Nanobody designs against a Roseovarius DUF6455 domain-containing protein

Target, a DUF6455 domain-containing protein from Roseovarius: MPDVTPLGHPRHHYWLVQGMARATGLDLPGAVREGRLGLHDWADIVHHCRSCAGAGWCDQWLAGDPHVTSPPRTCRNRAALAALKIEQELAKA

Starting nanobody, numbered sequentially rather than by an antibody scheme: QVQLQESGGGLVQAGGSLRLSCAASGNTSSIDIMGWYRQAPGKEREFVAGIARDGKAAYADSVKGRFTISRDNAKNTVYLQMNSLKPEDTAVYYCAVILDRDRSYSDEFLYWGQGTQVTVSS

Predicted structure:
């Protein structure tokens, strides 16, 4: 039933998104402070995460405190996180 | 609604150079950031370099001093000059384009090219 399930819990997926950002070296608080990530952007990212059938796998993977260069291929937010990464690197330069 | 065409990949000896190009077509007026990622066999796709409309550029630590990103806004084309190539640079290189920020982080703000193979022999 993964493709016809209710959306996941907002609080749970809020933490999953933050965990994925940490795992990939993305400073989400910095993106918010600098205006690169507004309220609408945040809502979109969390919503995509809530539609993911793999939240259980994601919980377990994040519990291992991973450090990788990019999100797993199963992450619904791969594109958004990649874009935030480029913007973050440009802001540092 | 942006289409990307990479070129310039190939086989080169260690210490050699290659220049990658990526031309954007379609609805290009909203392009803000252009960049390059790469993916080696068995690894995840990683950031290589990015460049803003005004020419500000950023690089991954592993390529700083060896690679130079540039863009031609009139041609909607981004380039990656790769010097002092190492076998570790072997990967498929992907062009990426990020649209202007009157926007959301939906799937339609980031576009990828098909990739071009770069192989550096020792």
């Amino acid at each position: 039933m993964p493709d016809v399930t209710p959306l996941g819990h907002p609080r749970h997926h809020y933490w999953l998104v933050q965990g994925m950002a940490r795992a990939t070296g993305l400073d989400l608080p910095g993106a918010v402070r600098e205006g690169r990530l507004g309220l609408h952007d945040w809502a979109d990212i969390v919503h995509h995460c809530r539609s993911c059938a793999g939240a259980g796998w994601c919980d377990q993977w994040l519990a291992g405190d991973p450090h990788v260069t990019s999100p797993p291929r199963t992450c619904r937010n791969r594109a958004a996180l990649a874009a935030l990464k480029i913007e973050q690197e440009l802001a540092k330069a | 609604q942006v289409q990307l065409q990479e070129s310039g990949g190939g086989l080169v000896q260690a210490g050699g150079s290659l220049r990658l190009s990526c031309a954007a077509s379609g609805n290009t007026s909203s392009i803000d950031i252009m960049g390059w990622y790469r993916q080696a066999p068995g690894k995840e796709r990683e950031f290589v370099a990015g460049i803003a409309r005004d020419g500000k550029a950023a690089y991954a630590d592993s390529v700083k001093g060896r690679f130079t990103i540039s863009r031609d806004n009139a041609k909607n084309t981004v380039y990656l000059q790769m010097n002092s190539l190492k076998p570790e640079d072997t990967a498929v290189y992907y062009c990426a384009v990020i649209l202007d920020r009157d926007r959301s982080y939906s799937d339609e703000f980031l576009y990828w090219g098909q990739g071009t193979q770069v192989t550096v022999s020792s």

All structures and binding effects here are computed predictions, not experimental findings.

Design 1. Problem: The binder's Asp32 in CDR1 has no steady partner, while its Ala58 in CDR2 rests on the target's Glu89 and Leu90. What do D32K and A58G do? Solution: The pair is predicted to be harmful, and the starting nanobody remains the best design so far. No reliable pose emerges. Glycine may give up a useful methyl contact, but the two swaps cannot be judged separately.

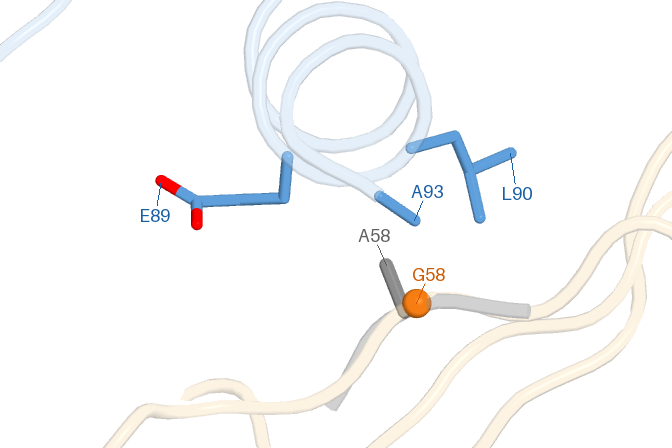
A58G beside target Glu89, Leu90 and Ala93, with the old side chain gray, the new one orange and target residues blue. The close-ups each come from a single predicted structure, whose polar contacts are dashed; the text goes by what most predictions agree on, which may be fewer bonds.

Design 2. Problem: The binder's Lys56 in CDR2 hydrogen-bonds to the target backbone at Leu90 and Ala93. Its Tyr105 in CDR3 lies against target Leu37, Asp41, Ile45 and Ala80. How do K56W and Y105V fare? Solution: The modelled interaction gets much weaker, so both are dropped. The pose is uncertain, but tryptophan probably cannot reproduce lysine's hydrogen bonds, and valine has less reach than tyrosine.

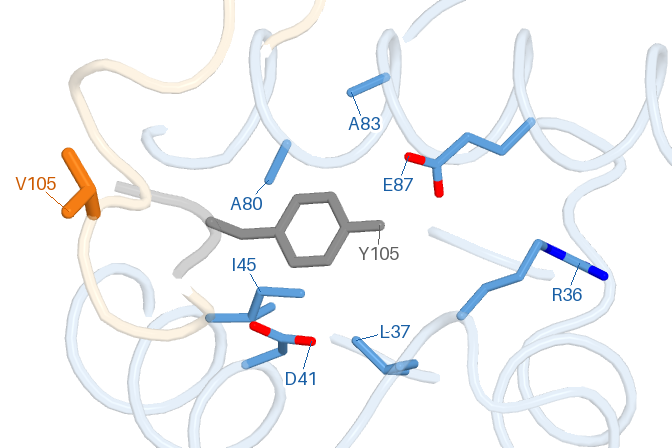
Y105V laid onto the earlier pose, near target Leu37, Asp41, Ile45 and Ala80.

Design 3. Problem: In CDR3, Arg101 grazes the target's Gly35, Arg36 and Glu87, and Ser104 hydrogen-bonds to the target's Asp44. What follows from R101P and S104G? Solution: They are predicted to diminish binding sharply, and neither stays. The model cannot place the binder with confidence. Removing a positive charge and a hydroxyl near acidic residues could be costly, as could altering the loop's flexibility.

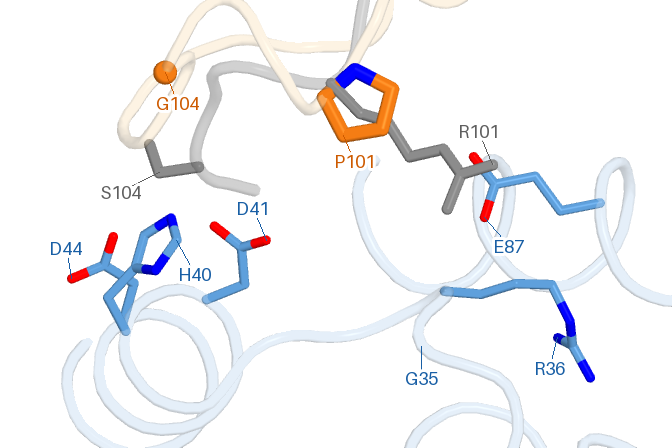
R101P and S104G near target Arg36, Asp41, Asp44 and Glu87.

Design 4. Problem: The binder's Arg103 in CDR3 only brushes target Asp41, which is also among Tyr105's four partners. What about R103I with Y105S? Solution: The modelled interaction gets weaker, leaving the starting sequence ahead. No dependable pose shows why, though serine presumably covers little of the surface that the ring occupied.

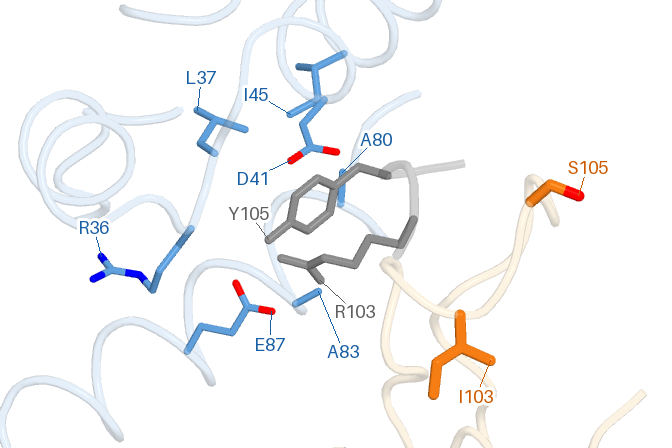
Y105S and R103I laid onto the earlier pose, near target Leu37, Asp41, Ile45 and Ala80.

Design 5. Problem: The binder's Ile51 in CDR2 skims target Leu90. In CDR3, Ile98 meets target Ala83 and Ile86, and Phe109 covers target Ala79, Ala80 and Ala83. What is the effect of I51L, I98L and F109M? Solution: The trio is predicted to be harmful and is set aside. Its placement is unresolved. All three swaps keep a hydrophobic side chain, which suggests that shape matters too.

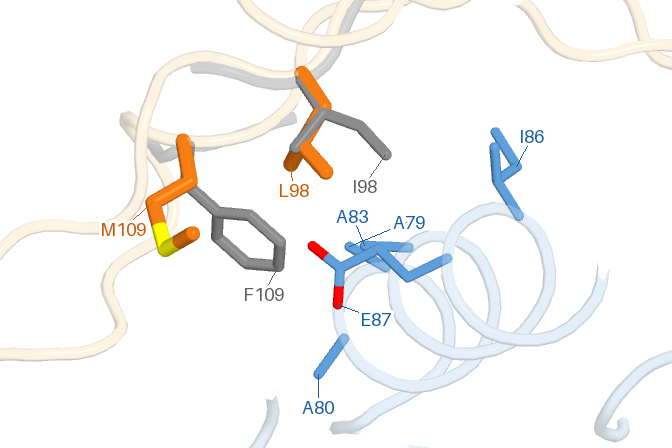
I98L and F109M laid onto the earlier pose, near target Ala79, Ala80, Ala83 and Ile86.

Design 6. Problem: The binder's Tyr105 and Phe109 both touch target Ala80, and its Leu110 sits on target Ala79. How does CDR3 respond to Y105K, F109I and L110F? Solution: These swaps are predicted to diminish binding, and none is kept. Without a trustworthy pose, one can only guess that a new ring at 110 fails to replace the two removed.

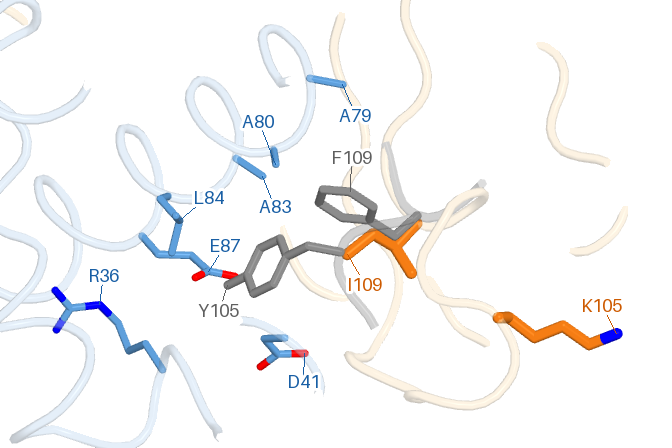
Y105K and F109I laid onto the earlier pose, near target Asp41, Ala79, Ala80 and Ala83.

Design 7. Problem: The binder's Gly50 in CDR2 lies just within reach of target Ile86 and Leu90, while Tyr105 spans its patch around target Ile45. What happens with G50D and Y105W? Solution: The modelled interaction gets far weaker, and both are discarded. The binder finds no convincing position. Aspartate may bury a charge beside hydrophobic residues, or the larger ring may not fit.

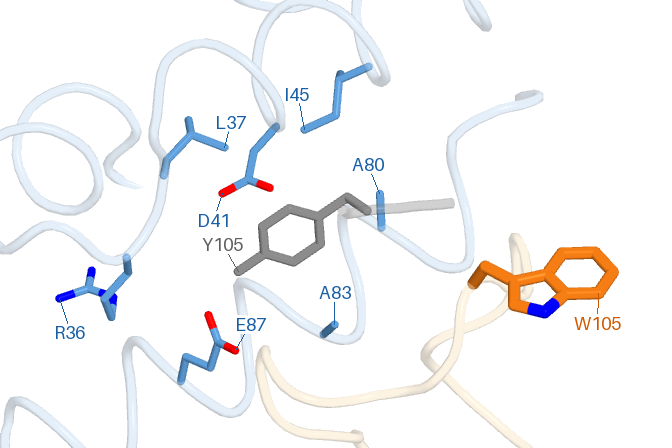
Y105W laid onto the earlier pose, near target Leu37, Asp41, Ile45 and Ala80.

Design 8. Problem: The binder's Ala52 in CDR2 grazes target Leu90, Ala58 contacts target Glu89 and Leu90, and Ile98 contacts target Ala83 and Ile86. Where do A52K, A58S and I98K lead? Solution: The combination is predicted to be very harmful, so the starting design stands. The pose is unreliable, but two charges and a hydroxyl would plausibly suit this largely hydrophobic helix face poorly.

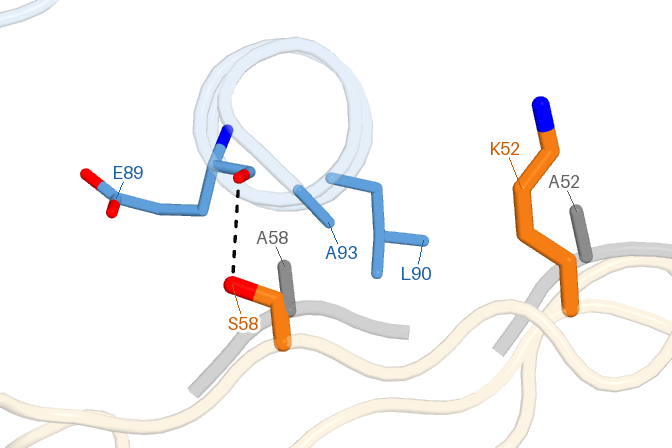
A58S and A52K near target Glu89, Leu90 and Ala93.

Design 9. Problem: In CDR3, Ser106 makes only glancing contact with target Asp44 and His48, and Phe109 lies over target Ala79, Ala80 and Ala83. What do S106Y and F109W bring? Solution: They are predicted to boost binding greatly, making this the best design so far. Tyr106 settles against target Asp44, Ile45, His48 and Ala80 and hydrogen-bonds to Asn77. Trp109 takes over target Asp41, Ile45 and Ala80 from Tyr105, and the binder's Arg101 gains a salt bridge to Asp41. The gain probably reflects a rearranged loop covering the target more fully.

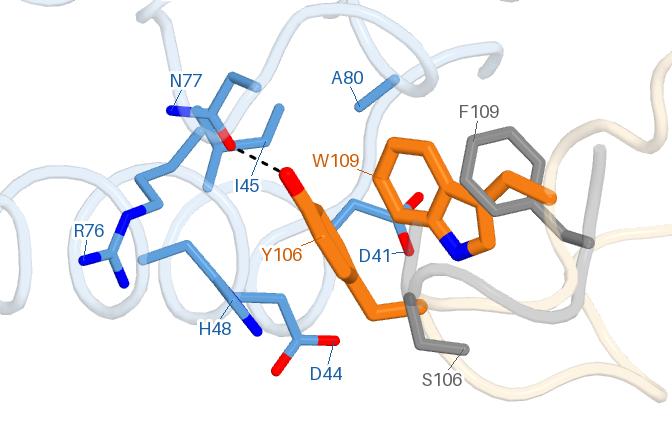
S106Y and F109W among target Asp41, Asp44, Ile45, His48, Asn77 and Ala80.

Design 10. Problem: The binder's Ile98 touches target Ala83 and Ile86. Its Arg101 now bridges to target Asp41 and Glu87 and hydrogen-bonds to the Arg36 backbone. What comes of I98L and R101S? Solution: The modelled interaction gets weaker, and design 9 holds. Leu98 keeps Ala83 but trades Ile86 for Glu87, while Ser101 has no lasting partner. The lost salt bridges are a likely cost, even though the binder's Arg103 picks up Glu87.

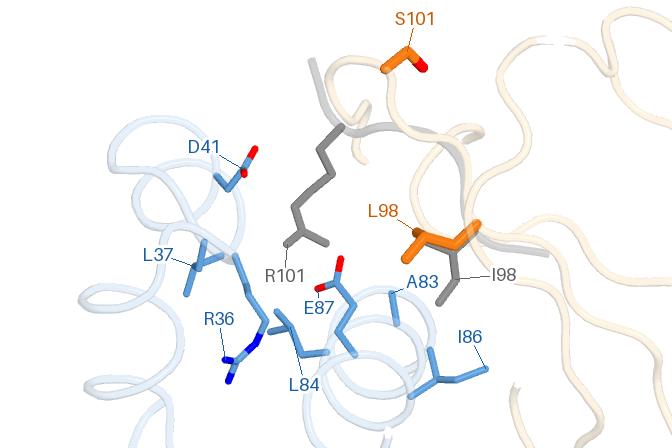
I98L and R101S near target Arg36, Asp41, Ala83, Ile86 and Glu87.

Design 11. Problem: The binder's Ala58 sits against target Glu89 and Leu90, and Tyr106 adds a hydrogen bond with target Asn77 to its packing. How do A58V and Y106L compare? Solution: The pair is predicted to be harmful and is not adopted. Both new residues keep the old packing partners, but leucine cannot make the hydrogen bond, and framework Tyr37 loses its own to the backbone of target Ala82. Either loss may contribute.

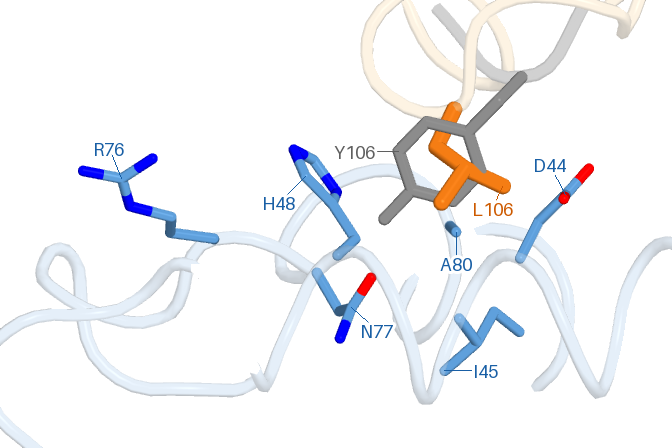
Y106L near target Asp44, Ile45, His48, Asn77 and Ala80.

Design 12. Problem: The binder's Ile33 in CDR1 touches target Leu90, and Tyr106 occupies the patch around target Ile45 and His48. What results from I33L and Y106H? Solution: Predicted binding diminishes steeply, so design 9 stays ahead. Leu33 reaches target Ile86, Glu87 and Leu90, but the pose shifts, His106 holds no steady contact, and Trp109 leaves target Asp41 and Ile45. The smaller, more polar histidine may fail to support CDR3 here.

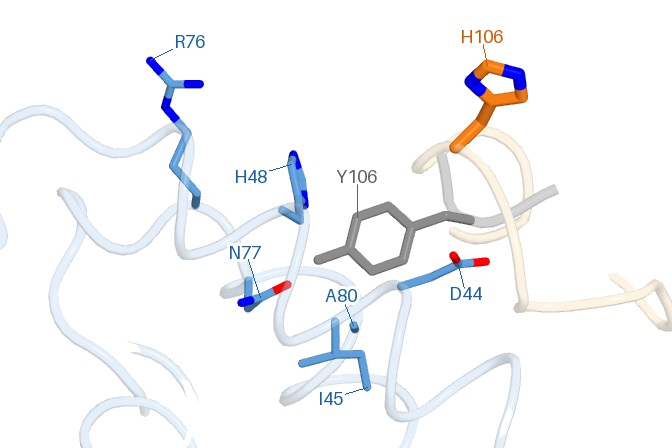
Y106H near target Asp44, Ile45, His48, Asn77 and Ala80.

Design 13. Problem: The binder's Asp32 still lacks a steady partner, and Ile98 still meets target Ala83 and Ile86. What do D32K and I98V do together? Solution: They are predicted to be helpful, and this becomes the best design so far. Lys32 forms a salt bridge with target Glu87, a plausible source of the gain. Val98 keeps only Ala83, while the binder's Ile33 picks up Ile86. D32K also appears in design 1, so its companion swap or the surrounding sequence seems to matter.

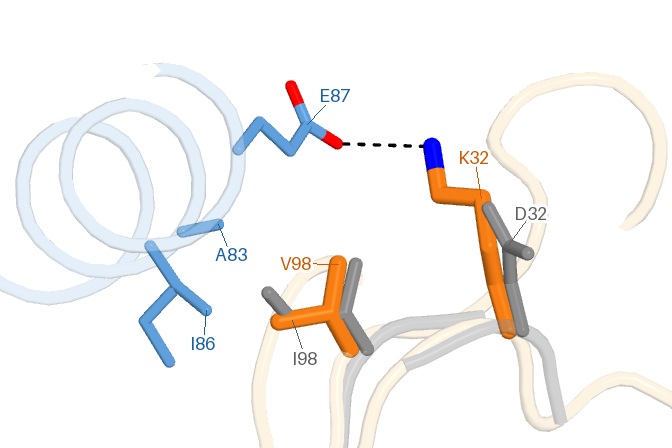
I98V and D32K near target Ala83, Ile86 and Glu87.

Design 14. Problem: In CDR2, Gly50 and Ala52 both skim target Leu90, with Gly50 also near Ile86. Lys56 bonds to the target backbone at Leu90 and Ala93. What is the effect of G50M, A52V and K56W? Solution: The modelled interaction gets much weaker, and design 13 is retained. No credible pose is found. Three larger side chains may crowd the target helix, and lysine's hydrogen bonds are probably lost.

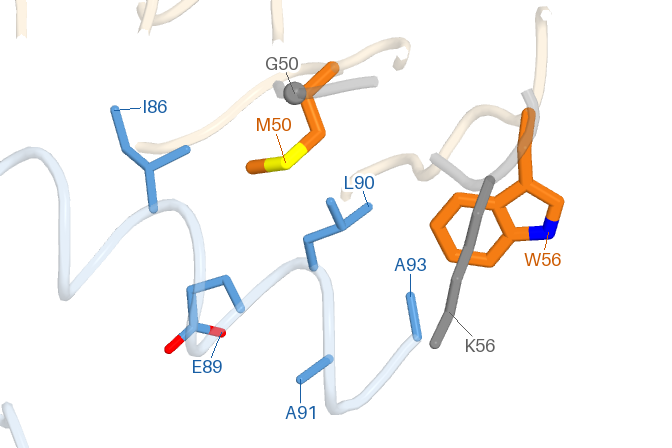
K56W and G50M near target Ile86, Glu89, Leu90 and Ala93.

Design 15. Problem: The binder's Ile33 lies along target Ile86, Glu87 and Leu90. In CDR3, Asp102 has no regular partner, and Trp109 covers target Leu37, Asp41, Ile45 and Ala80. How do I33R, D102T and W109F fare? Solution: They are predicted to boost binding, giving a new best design so far. Arg33 keeps isoleucine's partners and adds a salt bridge to Glu87, while the binder's Arg101 trades Glu87 for target Asp44. Phe109 gives up Leu37 but gains Asp44 and His48, and Thr102 remains unengaged. Better charge matching may help, though no swap can claim the credit alone.

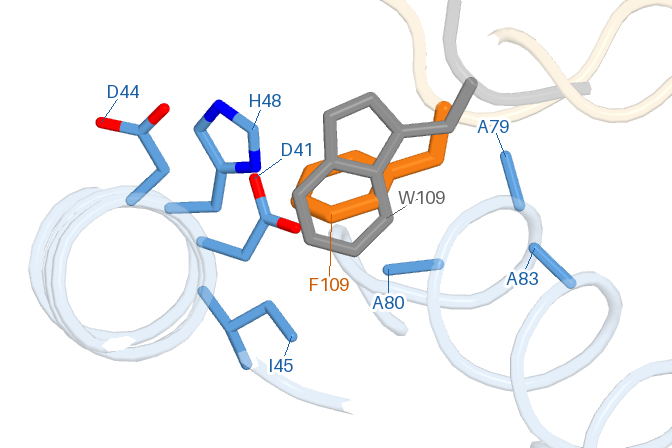
W109F among target Asp41, Asp44, Ile45, His48 and Ala80.

Design 16. Problem: The binder's Arg33 pairs with target Glu87 and rests on Ile86 and Leu90. Tyr105 now just brushes target Asp44, while Phe109 covers target Asp41, Asp44, Ile45, His48 and Ala80. What about R33P, Y105L and F109E? Solution: The set is predicted to be severely harmful, so design 15 stays. Pro33 touches only Leu90, Leu105 meets Asp41, and Glu109 makes no steady contact. A salt bridge and a ring are gone, and the two target aspartates probably repel the glutamate.

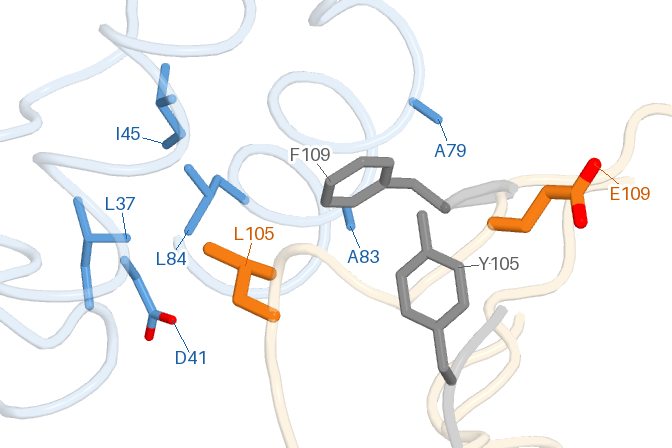
F109E and Y105L near target Leu37, Asp41, Ile45 and Ala83, with the old binder laid onto the new pose.

Design 17. Problem: The binder's Lys32 and Arg33 both form salt bridges with target Glu87, and Arg33 also lies against Ile86 and Leu90. What happens when K32D and R33I restore the original CDR1? Solution: The modelled interaction gets weaker, and the basic pair is kept. Ile33 preserves the packing, but Asp32 has no partner and both bridges vanish. The binder's Arg101 regains Glu87, apparently without making up the loss. This supports the value of the pair without separating its members.

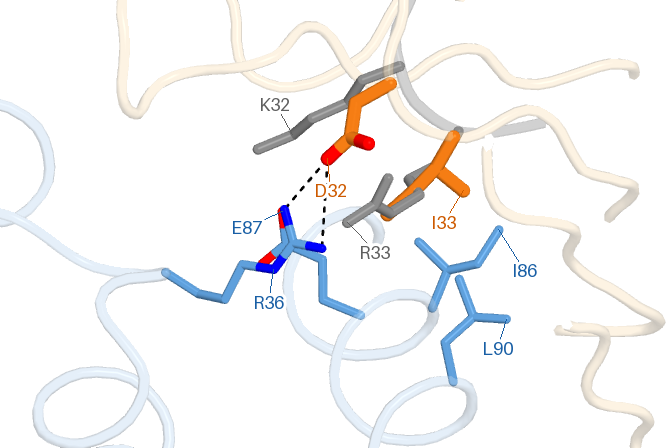
R33I and K32D near target Ile86, Glu87 and Leu90.

Design 18. Problem: In CDR2, Ile51 grazes target Leu90, Ala57 grazes Leu90 and Ala93, and Lys56 hydrogen-bonds to the backbone of both. What follows from I51Y, K56M and A57F? Solution: They are predicted to diminish binding greatly and are dropped. The pose cannot be trusted, but methionine lacks lysine's hydrogen-bonding amine, and two added rings may distort the loop.

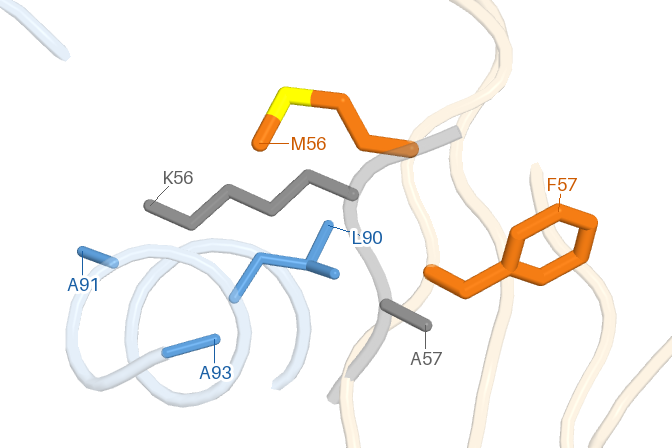
K56M and A57F near target Leu90, Ala91 and Ala93.

Design 15 is the best overall, with a confidently modelled interface and far better predicted binding than the start. It carries D32K, I33R, I98V, D102T and S106Y, and position 109 is back to phenylalanine.

Final nanobody: QVQLQESGGGLVQAGGSLRLSCAASGNTSSIKRMGWYRQAPGKEREFVAGIARDGKAAYADSVKGRFTISRDNAKNTVYLQMNSLKPEDTAVYYCAVVLDRTRSYYDEFLYWGQGTQVTVSS

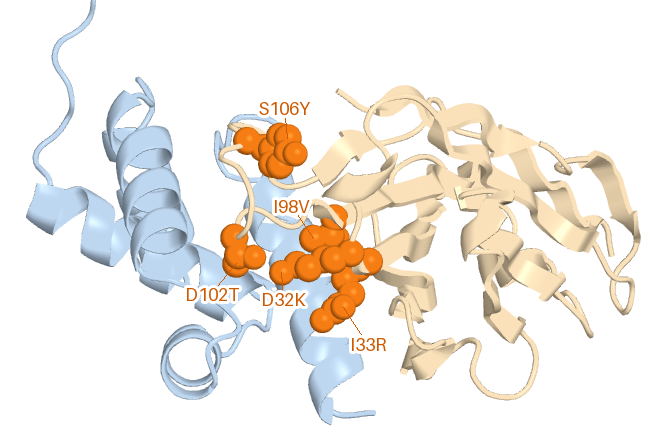
The final complex, with the target pale blue, the binder pale orange and side chains that differ from the start as orange spheres.

What does this target want? The predictions favor positive charge facing its acidic residues: binder Lys32 and Arg33 at Glu87, and Arg101 at Asp41 and Asp44. They also favor an aromatic ring at binder position 109, over target Ile45 and Ala80. Tyrosine at 106 belongs to the largest gain, and designs replacing it fare worse, although it is not a main contact in the final model.

Along the target helix from Ala79 to Leu90, the models favor hydrophobic contact from binder Ala58, Val98 and Leu110 and from framework Tyr37, Phe47 and Trp112. Binder Lys56 hydrogen-bonds to the backbone at the target's C-terminal end, while framework Glu44 and Arg45 bond to the target loop at Thr69 and Ser70.

The predictions argue against bulky or charged additions at binder positions 50 to 52, losing Lys56 or Arg101, leucine or lysine at 98, and nonaromatic residues at 109. Every design replacing Tyr105 also fares worse. Because these swaps all come in groups, the cautions are firmer for the combinations than for any single residue.